# Side chain by side chain: a minibinder for a recombinase

Target, a recombinase: MENNLDLYNRVRKVPKEAIKSIAAGRLKGMSDISPMWRIKMLTEEFGVCGFGWKYEIIRMWNENGGNGVISSFVHINLFVKMNGEWSEPIQGVGGSSFVTNEKNGLYTSDECFKMALTDAISVACKALGMGADVYWDKDSTKYSQTNTQAAPVTDNRKLLNKELLNDEKLMEWIYKYLTKAKNEGKRLSLVNLINESYKVSQEDINIISANYEQYRINNNLP

Starting minibinder: SMDEKIRAFKEEYLEAIDNGASDEELIEIADAFFDIVVDSPGNSELYKGLIFLLLDLRNKEVEQQQ

The two are predicted to dock like this:
């Protein structure tokens, strides 16, 4: 059996062609490791995705960053197979910005999810030593890339303002959202929508559900 | 194309922020784009991101009136 640092030492060094310096914005001068290099290393060390390594998306959510900036987050568990056995979960939480007032760029919702997922995998891989030499060569204060946290998810959701429980604009947006989801063959619920963004009580859920039903009746909506 | 509409929305929204737009003004911009996305096939993650943006803006607007 290899010693406990053998994997770490094999994956710690990143080839120069897989490193890209960030050229602009408040992250200027920081290094970005190629996501494809990480996938290659996982595949070389453990085998094909699904057979030697895999991940599970535990949660996706948005947080309001202020000034109209929305950050999308993805929480994953990464699993690697060693000696025929799957590891315990290796957690990673990654993030990316959707609609930002910074010069770091603008992303579609799709791009934000993809980048948040890529970032979550990156975070989990750090626990394996992947790319460690890049981080040892950088100032430790650079751990605050714009949207990355390695900590366990805590419930920072804010409470929903009670006036929104019967807000006509919100009812209209919910109707359009659920109707589009239904037309695309997705089964989404009002409860799921609200709980992803806000901490709500069962009483509040019951109230908003009743008010949404009344909104549909009042407007002759299916 | 939807890519052109996404770019136009992002540009308008960010210019509004730079110009000090109110939460009500930002809602108006995002709501207009939300309606465009509703009428288009696909783009479920964009659509989801937009409703969360609208919800957060509206919640903030209502809080300021209390």
């Amino acid at each position: 059996m290899e010693n406990n640092l053998d994997l770490y030492n094999r994956v710690r060094k990143v080839p120069k062609e897989a490193i890209k310096s960030i050229a602009a914005g408040r992250l200027k001068g920081m290094s970005d490791i190629s996501p494809m290099w990480r996938i290659k290393m996982l595949t070389e060390e453990f085998g094909v995705c699904g057979f030697g390594w895999k991940y599970e998306i535990i949660r996706m959510w948005n947080e309001n960053g202020g000034n109209g900036v929305i950050s999308s987050f993805v929480h994953i568990n990464l699993f690697v197979k060693m000696n025929g056995e799957w590891s315990e979960p290796i957690q990673g939480v990654g993030g990316s910005s959707f609609v930002t007032n910074e010069k770091n760029g603008l992303y579609t919702s799709d791009e934000c999810f993809k980048m948040a997922l890529t970032d979550a995998i990156s975070v989990a891989c750090k626990a394996l030593g992947m790319g460690a030499d890049v981080y040892w060569d950088k100032d430790s204060t650079k751990y605050s890339q714009t949207n990355t946290q390695a900590a366990p998810v805590t419930d920072n959701r804010k409470l929903l303002n009670k006036e929104l429980l019967n807000d006509e604009k919100l009812m209209e947006w919910i109707y359009k959202y659920l109707t589009k989801a239904k037309n695309e063959g997705k089964r989404l619920s009002l409860v799921n929508l609200i709980n992803e963004s806000y901490k709500v009580s069962q009483e509040d859920i019951n109230i908003i559900s009743a008010n949404y039903e009344q909104y549909r009746i009042n407007n002759n909506l299916p | 194309s939807m890519d052109e509409k996404i770019r136009a929305f992002k540009e308008e929204y960010l210019e509004a922020i730079d110009n000090g737009a109110s939460d009500e003004e930002l809602i108006e911009i995002a709501d207009a784009f939300f309606d465009i996305v509703v009428d288009s096939p696909g783009n479920s993650e964009l659509y989801k991101g937009l409703i969360f943006l609208l919800l957060d803006l509206r919640n903030k607007e209502v809080e300021q009136q209390q």

Every structure here is a prediction, and every binding outcome is computed from those structures rather than measured.

## 1. L55K+D56F+R58S

Problem: What does L55K+D56F+R58S do in the binder's third helix?

Solution: The modelled interface deteriorates sharply, and the mutant cannot be placed reliably. Originally, L55 touches target L170 and Y198, D56 hydrogen-bonds to that tyrosine, and R58 forms a salt bridge with target D167. Any of the replacements could be responsible.

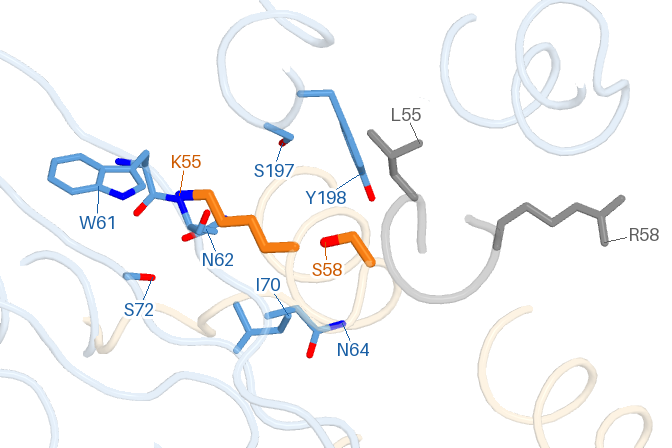
R58S and L55K overlaid on the earlier pose near target S197 and Y198, with old side chains gray, new ones orange and target residues blue. The close-ups each come from a single predicted structure, whose polar contacts are dashed; the text goes by what most predictions agree on, which may be fewer bonds.

## 2. F9E+K10L+V37M

Problem: How does F9E+K10L+V37M fare in helices 1 and 2?

Solution: Predicted binding is about the same. Binder position 10 loses its hydrogen bond to the backbone of target L106 but still rests against that residue. Positions 9 and 37 make little contact either way.

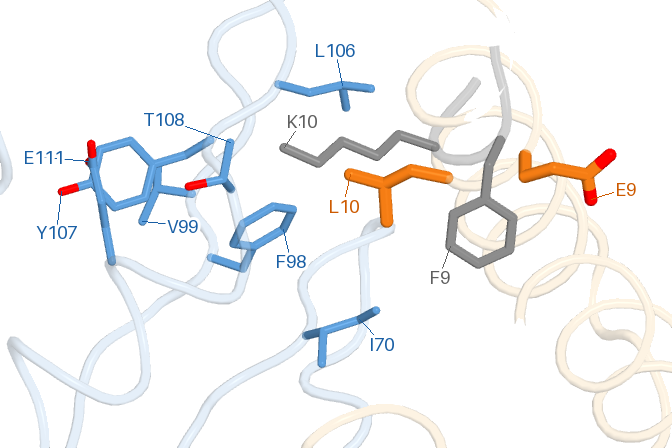
K10L and F9E with target F98, L106 and Y107.

## 3. L14H

Problem: What follows from L14H in helix 1?

Solution: The mutant is predicted to bind far more weakly. Leucine lies against target N101 and L106, whereas histidine finds no lasting partner, and the binder shifts. The more polar ring probably suits this patch poorly.

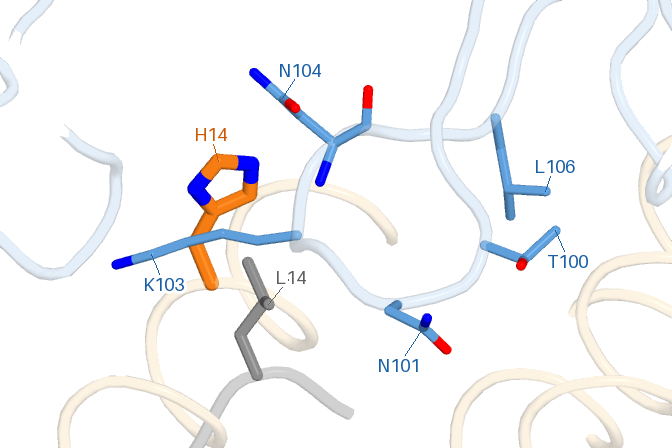
L14H with target N101 and L106.

## 4. D35E+L54F+L55Y

Problem: How do helices 2 and 3 take the larger side chains of D35E+L54F+L55Y?

Solution: The result is far inferior by the score. E35 keeps the salt bridge to target K176, and F54 stays on target W173. Y55 additionally reaches target L160, L164 and the N161 backbone, but the pose moves and binder I27 leaves target W173. The added bulk may unseat the helices.

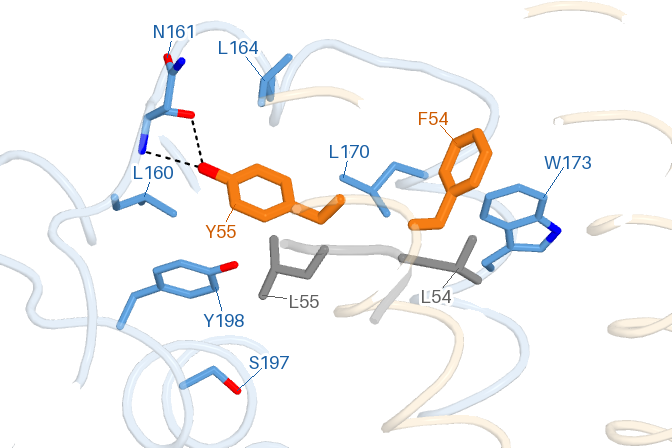
L55Y and L54F with target L160, L164, W173 and Y198.

## 5. L14Y

Problem: What about an aromatic ring in helix 1, L14Y?

Solution: The modelled interface holds steady. Tyrosine gives up target N101 but touches target L106 and hydrogen-bonds to its backbone. Keeping hold of that leucine may be what separates it from histidine.

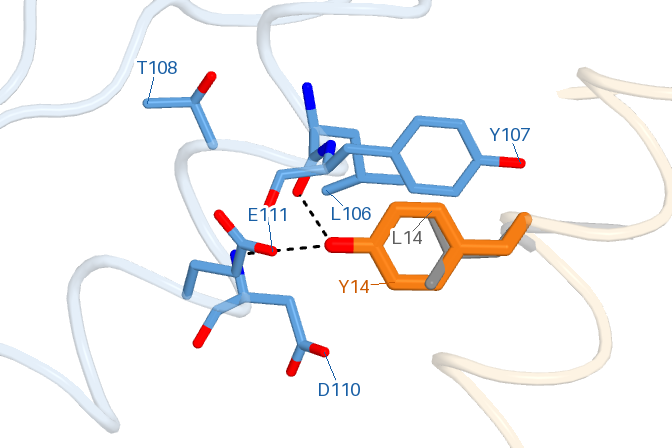
L14Y with target L106 and Y107, the old binder overlaid on the new pose.

## 6. I6L+Y13F+A32S

Problem: Does I6L+Y13F+A32S matter in helices 1 and 2?

Solution: Yes, predicted binding weakens. Y13 touches target G68 and I6 grazes target T108, but neither replacement holds a contact, and the binder moves. Position 32 stays off the interface. No single cause can be isolated.

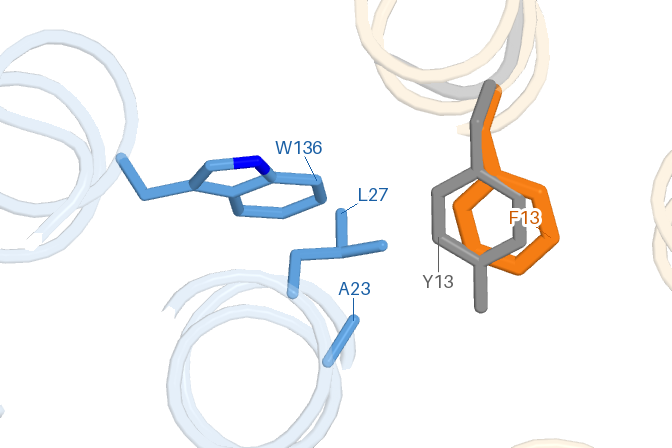
Y13F with target A23, L27 and W136, the old binder overlaid on the new pose.

## 7. D3E+R7E+Y47A

Problem: What comes of D3E+R7E+Y47A, in helices 1 and 3?

Solution: The modelled interface improves, making this the best design so far, and all three replacements carry forward. A47 loses tyrosine's hydrogen bonds to the target backbone but still touches target Y177 and K180. Binder S44 gains a hydrogen bond to target E184, and the binder's V37 backbone gains one to target K180. A smaller residue may let the helices settle closer, although the glutamates, which hold no contacts, could also contribute.

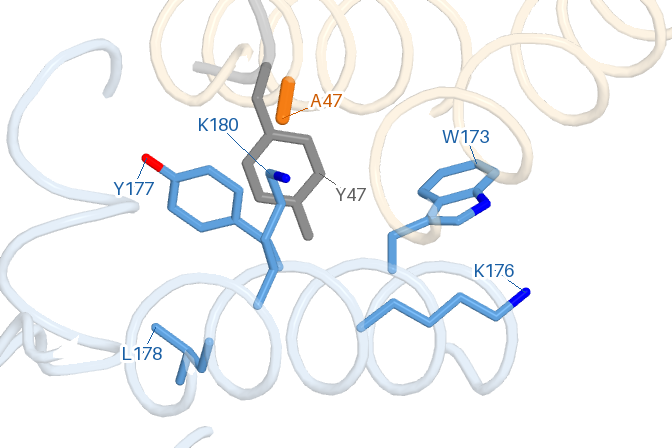
Y47A with target K176, Y177 and K180.

## 8. D35N+V38W+L55Y

Problem: Where does D35N+V38W+L55Y, in helices 2 and 3, take this design?

Solution: Predicted binding becomes much weaker. N35 reduces the salt bridge with target K176 to a hydrogen bond, and W38 sets a large ring against target K176 and K180. Y55 again adds contacts while the pose shifts. Its presence in two poor mutants casts suspicion on it without proving it responsible.

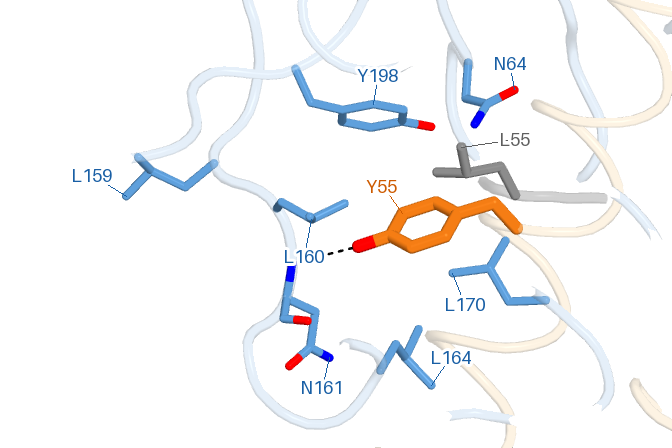
L55Y with target L160, N161, L164 and Y198.

## 9. S44H

Problem: What is the effect of S44H, early in helix 3?

Solution: The modelled interface deteriorates. Serine hydrogen-bonds to target E184 and K186, while histidine covers more surface but keeps only the E184 bond. The binder shifts, and its V37 and A47 lose their contacts with target K180, suggesting that a small polar residue fits better.

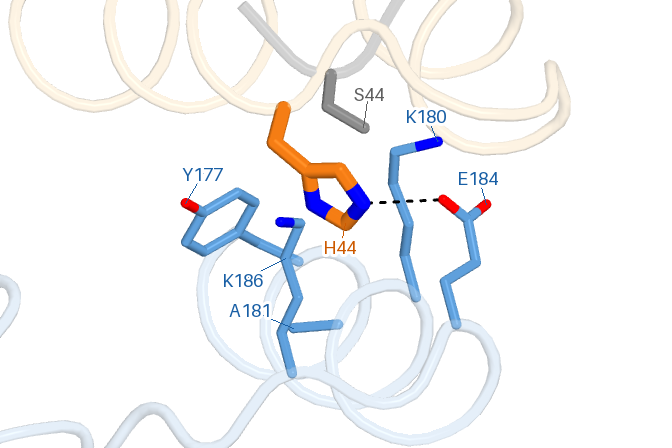
S44H with target K180, E184 and K186.

## 10. I51F

Problem: How does I51F play out in the middle of helix 3?

Solution: This mutant is predicted to bind more tightly and becomes the best design so far. Phenylalanine keeps target W173, I174 and L193 and trades Y177 for L170, plausibly filling this hydrophobic patch better. The pose also changes: binder K10 leaves target L106, binder F9 and L50 meet target L27, and binder F52 meets target R26.

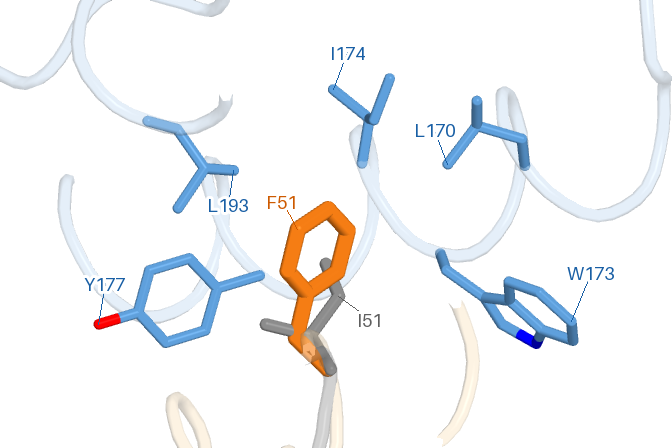
I51F with target L170, W173, I174 and L193, the old binder overlaid on the new pose.

## 11. V62I

Problem: Does V62I, late in helix 3, make a difference?

Solution: By the score, hardly any. Both side chains lean on target E163 and L164, so the extra carbon finds no new partner.

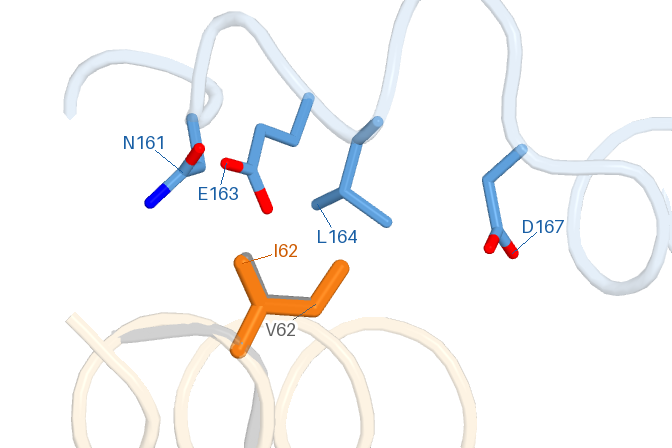
V62I with target E163 and L164, the old binder overlaid on the new pose.

## 12. L14Q+K48D+N59Q

Problem: What happens with L14Q+K48D+N59Q in helices 1 and 3?

Solution: The modelled interface deteriorates badly. Q14 loses leucine's contact with target I22. K48D turns a salt bridge with target E196 into a likely repulsion, despite pairing with target K126. Q59 adds a hydrogen bond to the backbone of target L159.

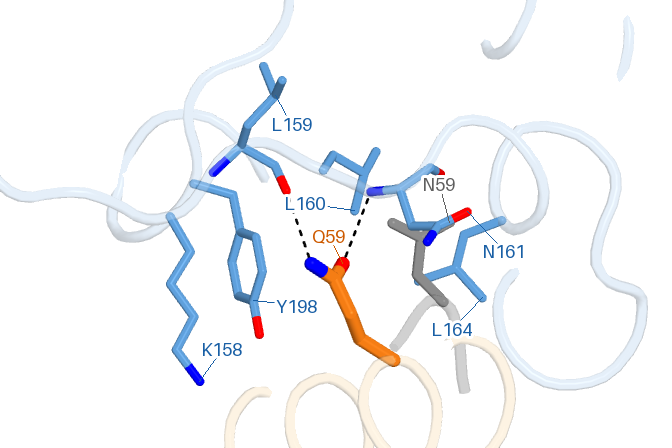
N59Q with target L159, L160 and N161.

## 13. N59Q

Problem: What does N59Q do alone?

Solution: Predicted binding is essentially unchanged. Glutamine keeps the backbone bond to target N161 and adds one to target L159, but leaves target Y198. This points to L14Q, K48D or both as the previous mutant's trouble.

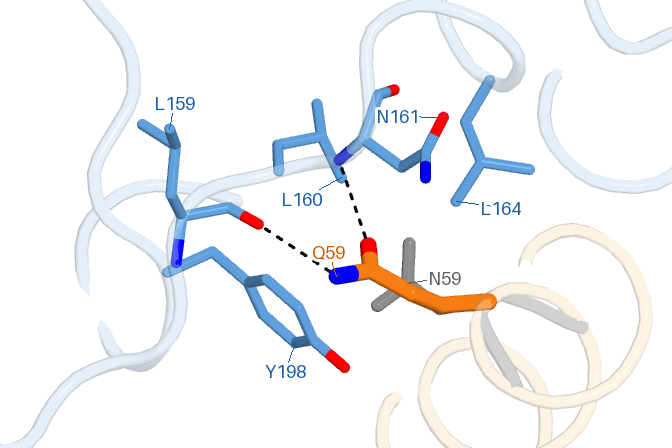
N59Q with target L159, N161 and Y198, the old binder overlaid on the new pose.

## 14. L53F

Problem: How does helix 3 respond to L53F?

Solution: The mutant is level with the best design so far by the score. Leucine touches target R26, whereas phenylalanine has no consistent partner and the pose shifts. The contacts do not explain why this costs so little.

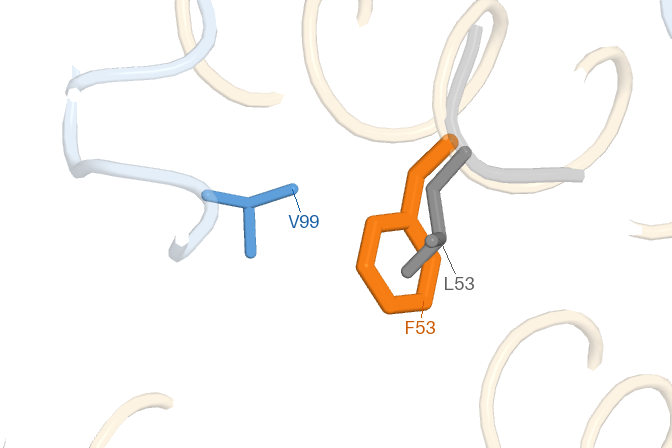
L53F with target V99, the old binder overlaid on the new pose.

## 15. N59M

Problem: What if helix 3 takes the nonpolar replacement N59M?

Solution: Predicted affinity stays much the same. Methionine loses the hydrogen bond to the target's N161 backbone but lies along target K158, L160, N161, L164 and Y198. The broader contact may compensate.

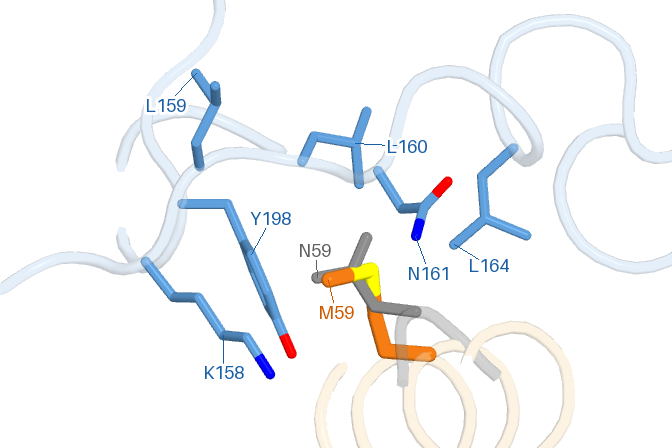
N59M with target K158, L160, L164 and Y198.

## 16. E63H

Problem: Does E63H, near the binder's C-terminus, change anything?

Solution: The modelled interface is comparable, although the pose shifts. Either residue only brushes target N161, so this position probably contributes little.

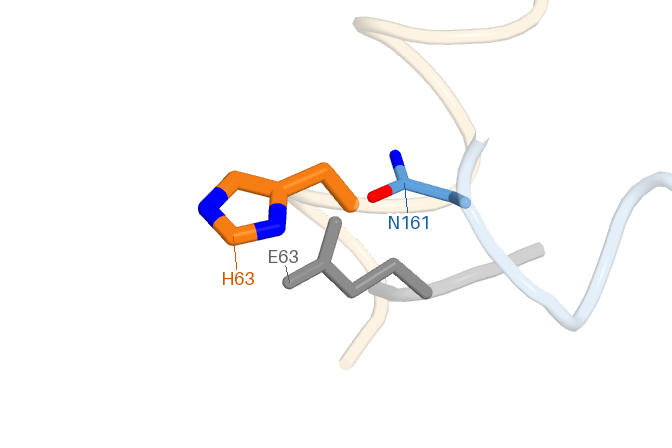
E63H with target N161.

## 17. Y13F+D23L+K60A

Problem: What results from Y13F+D23L+K60A, one replacement per helix?

Solution: It is roughly a tie by the score, and the mutant is not kept. Position 13 moves from target I22 to A23, L23 picks up target V14, and position 60 remains unengaged. Meanwhile binder L55 loses target L160, so gains and losses may cancel.

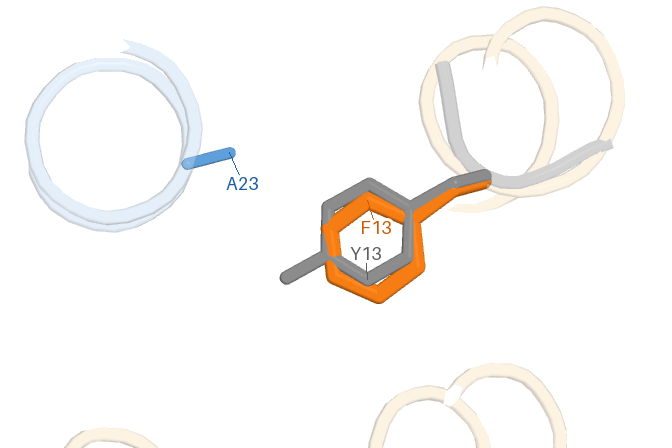
Y13F with target A23, the old binder overlaid on the new pose.

## What this target wants

The best design overall carries D3E+R7E+Y47A+I51F and is predicted to bind far more tightly than the start.

Its sequence: SMEEKIEAFKEEYLEAIDNGASDEELIEIADAFFDIVVDSPGNSELAKGLFFLLLDLRNKEVEQQQ

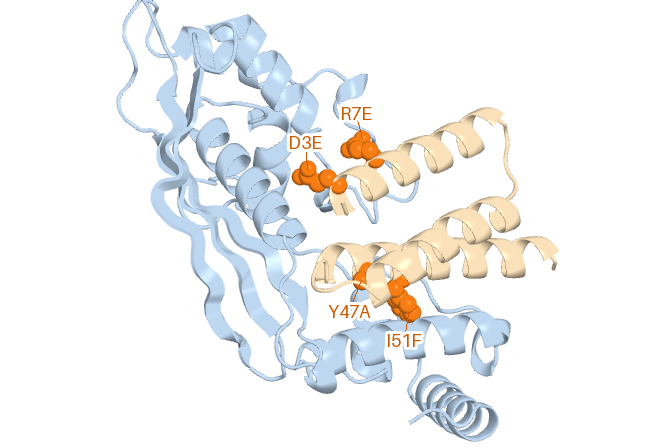
The final complex, with the target pale blue, the binder pale orange and side chains that differ from the start as orange spheres.

The predictions favor a hydrophobic face on binder helix 3, with F51, F52, L54 and L55 covering target L170, W173, I174, L193 and Y198. From helix 2, binder I27, D31 and F34 also gather around target W173. Phenylalanine at 51 is the only replacement that improves the modelled interface on its own.

Beside target K180, the models favor small binder residues: serine at 44 and possibly alanine at 47, which is never tested alone. Complementary charges surround the core, with binder D35, K48, D56 and R58 pairing with target K176, E196, R26 and D167, respectively. Binder positions 53, 59, 62 and 63 tolerate the single replacements tried.

The predictions disfavor histidine at binder positions 14 and 44. Less certainly, because these come in combinations, they disfavor lysine or tyrosine at 55 and an acid at 48. Extra contacts alone are a poor guide, since a larger side chain can touch more of the target while the modelled interface as a whole deteriorates.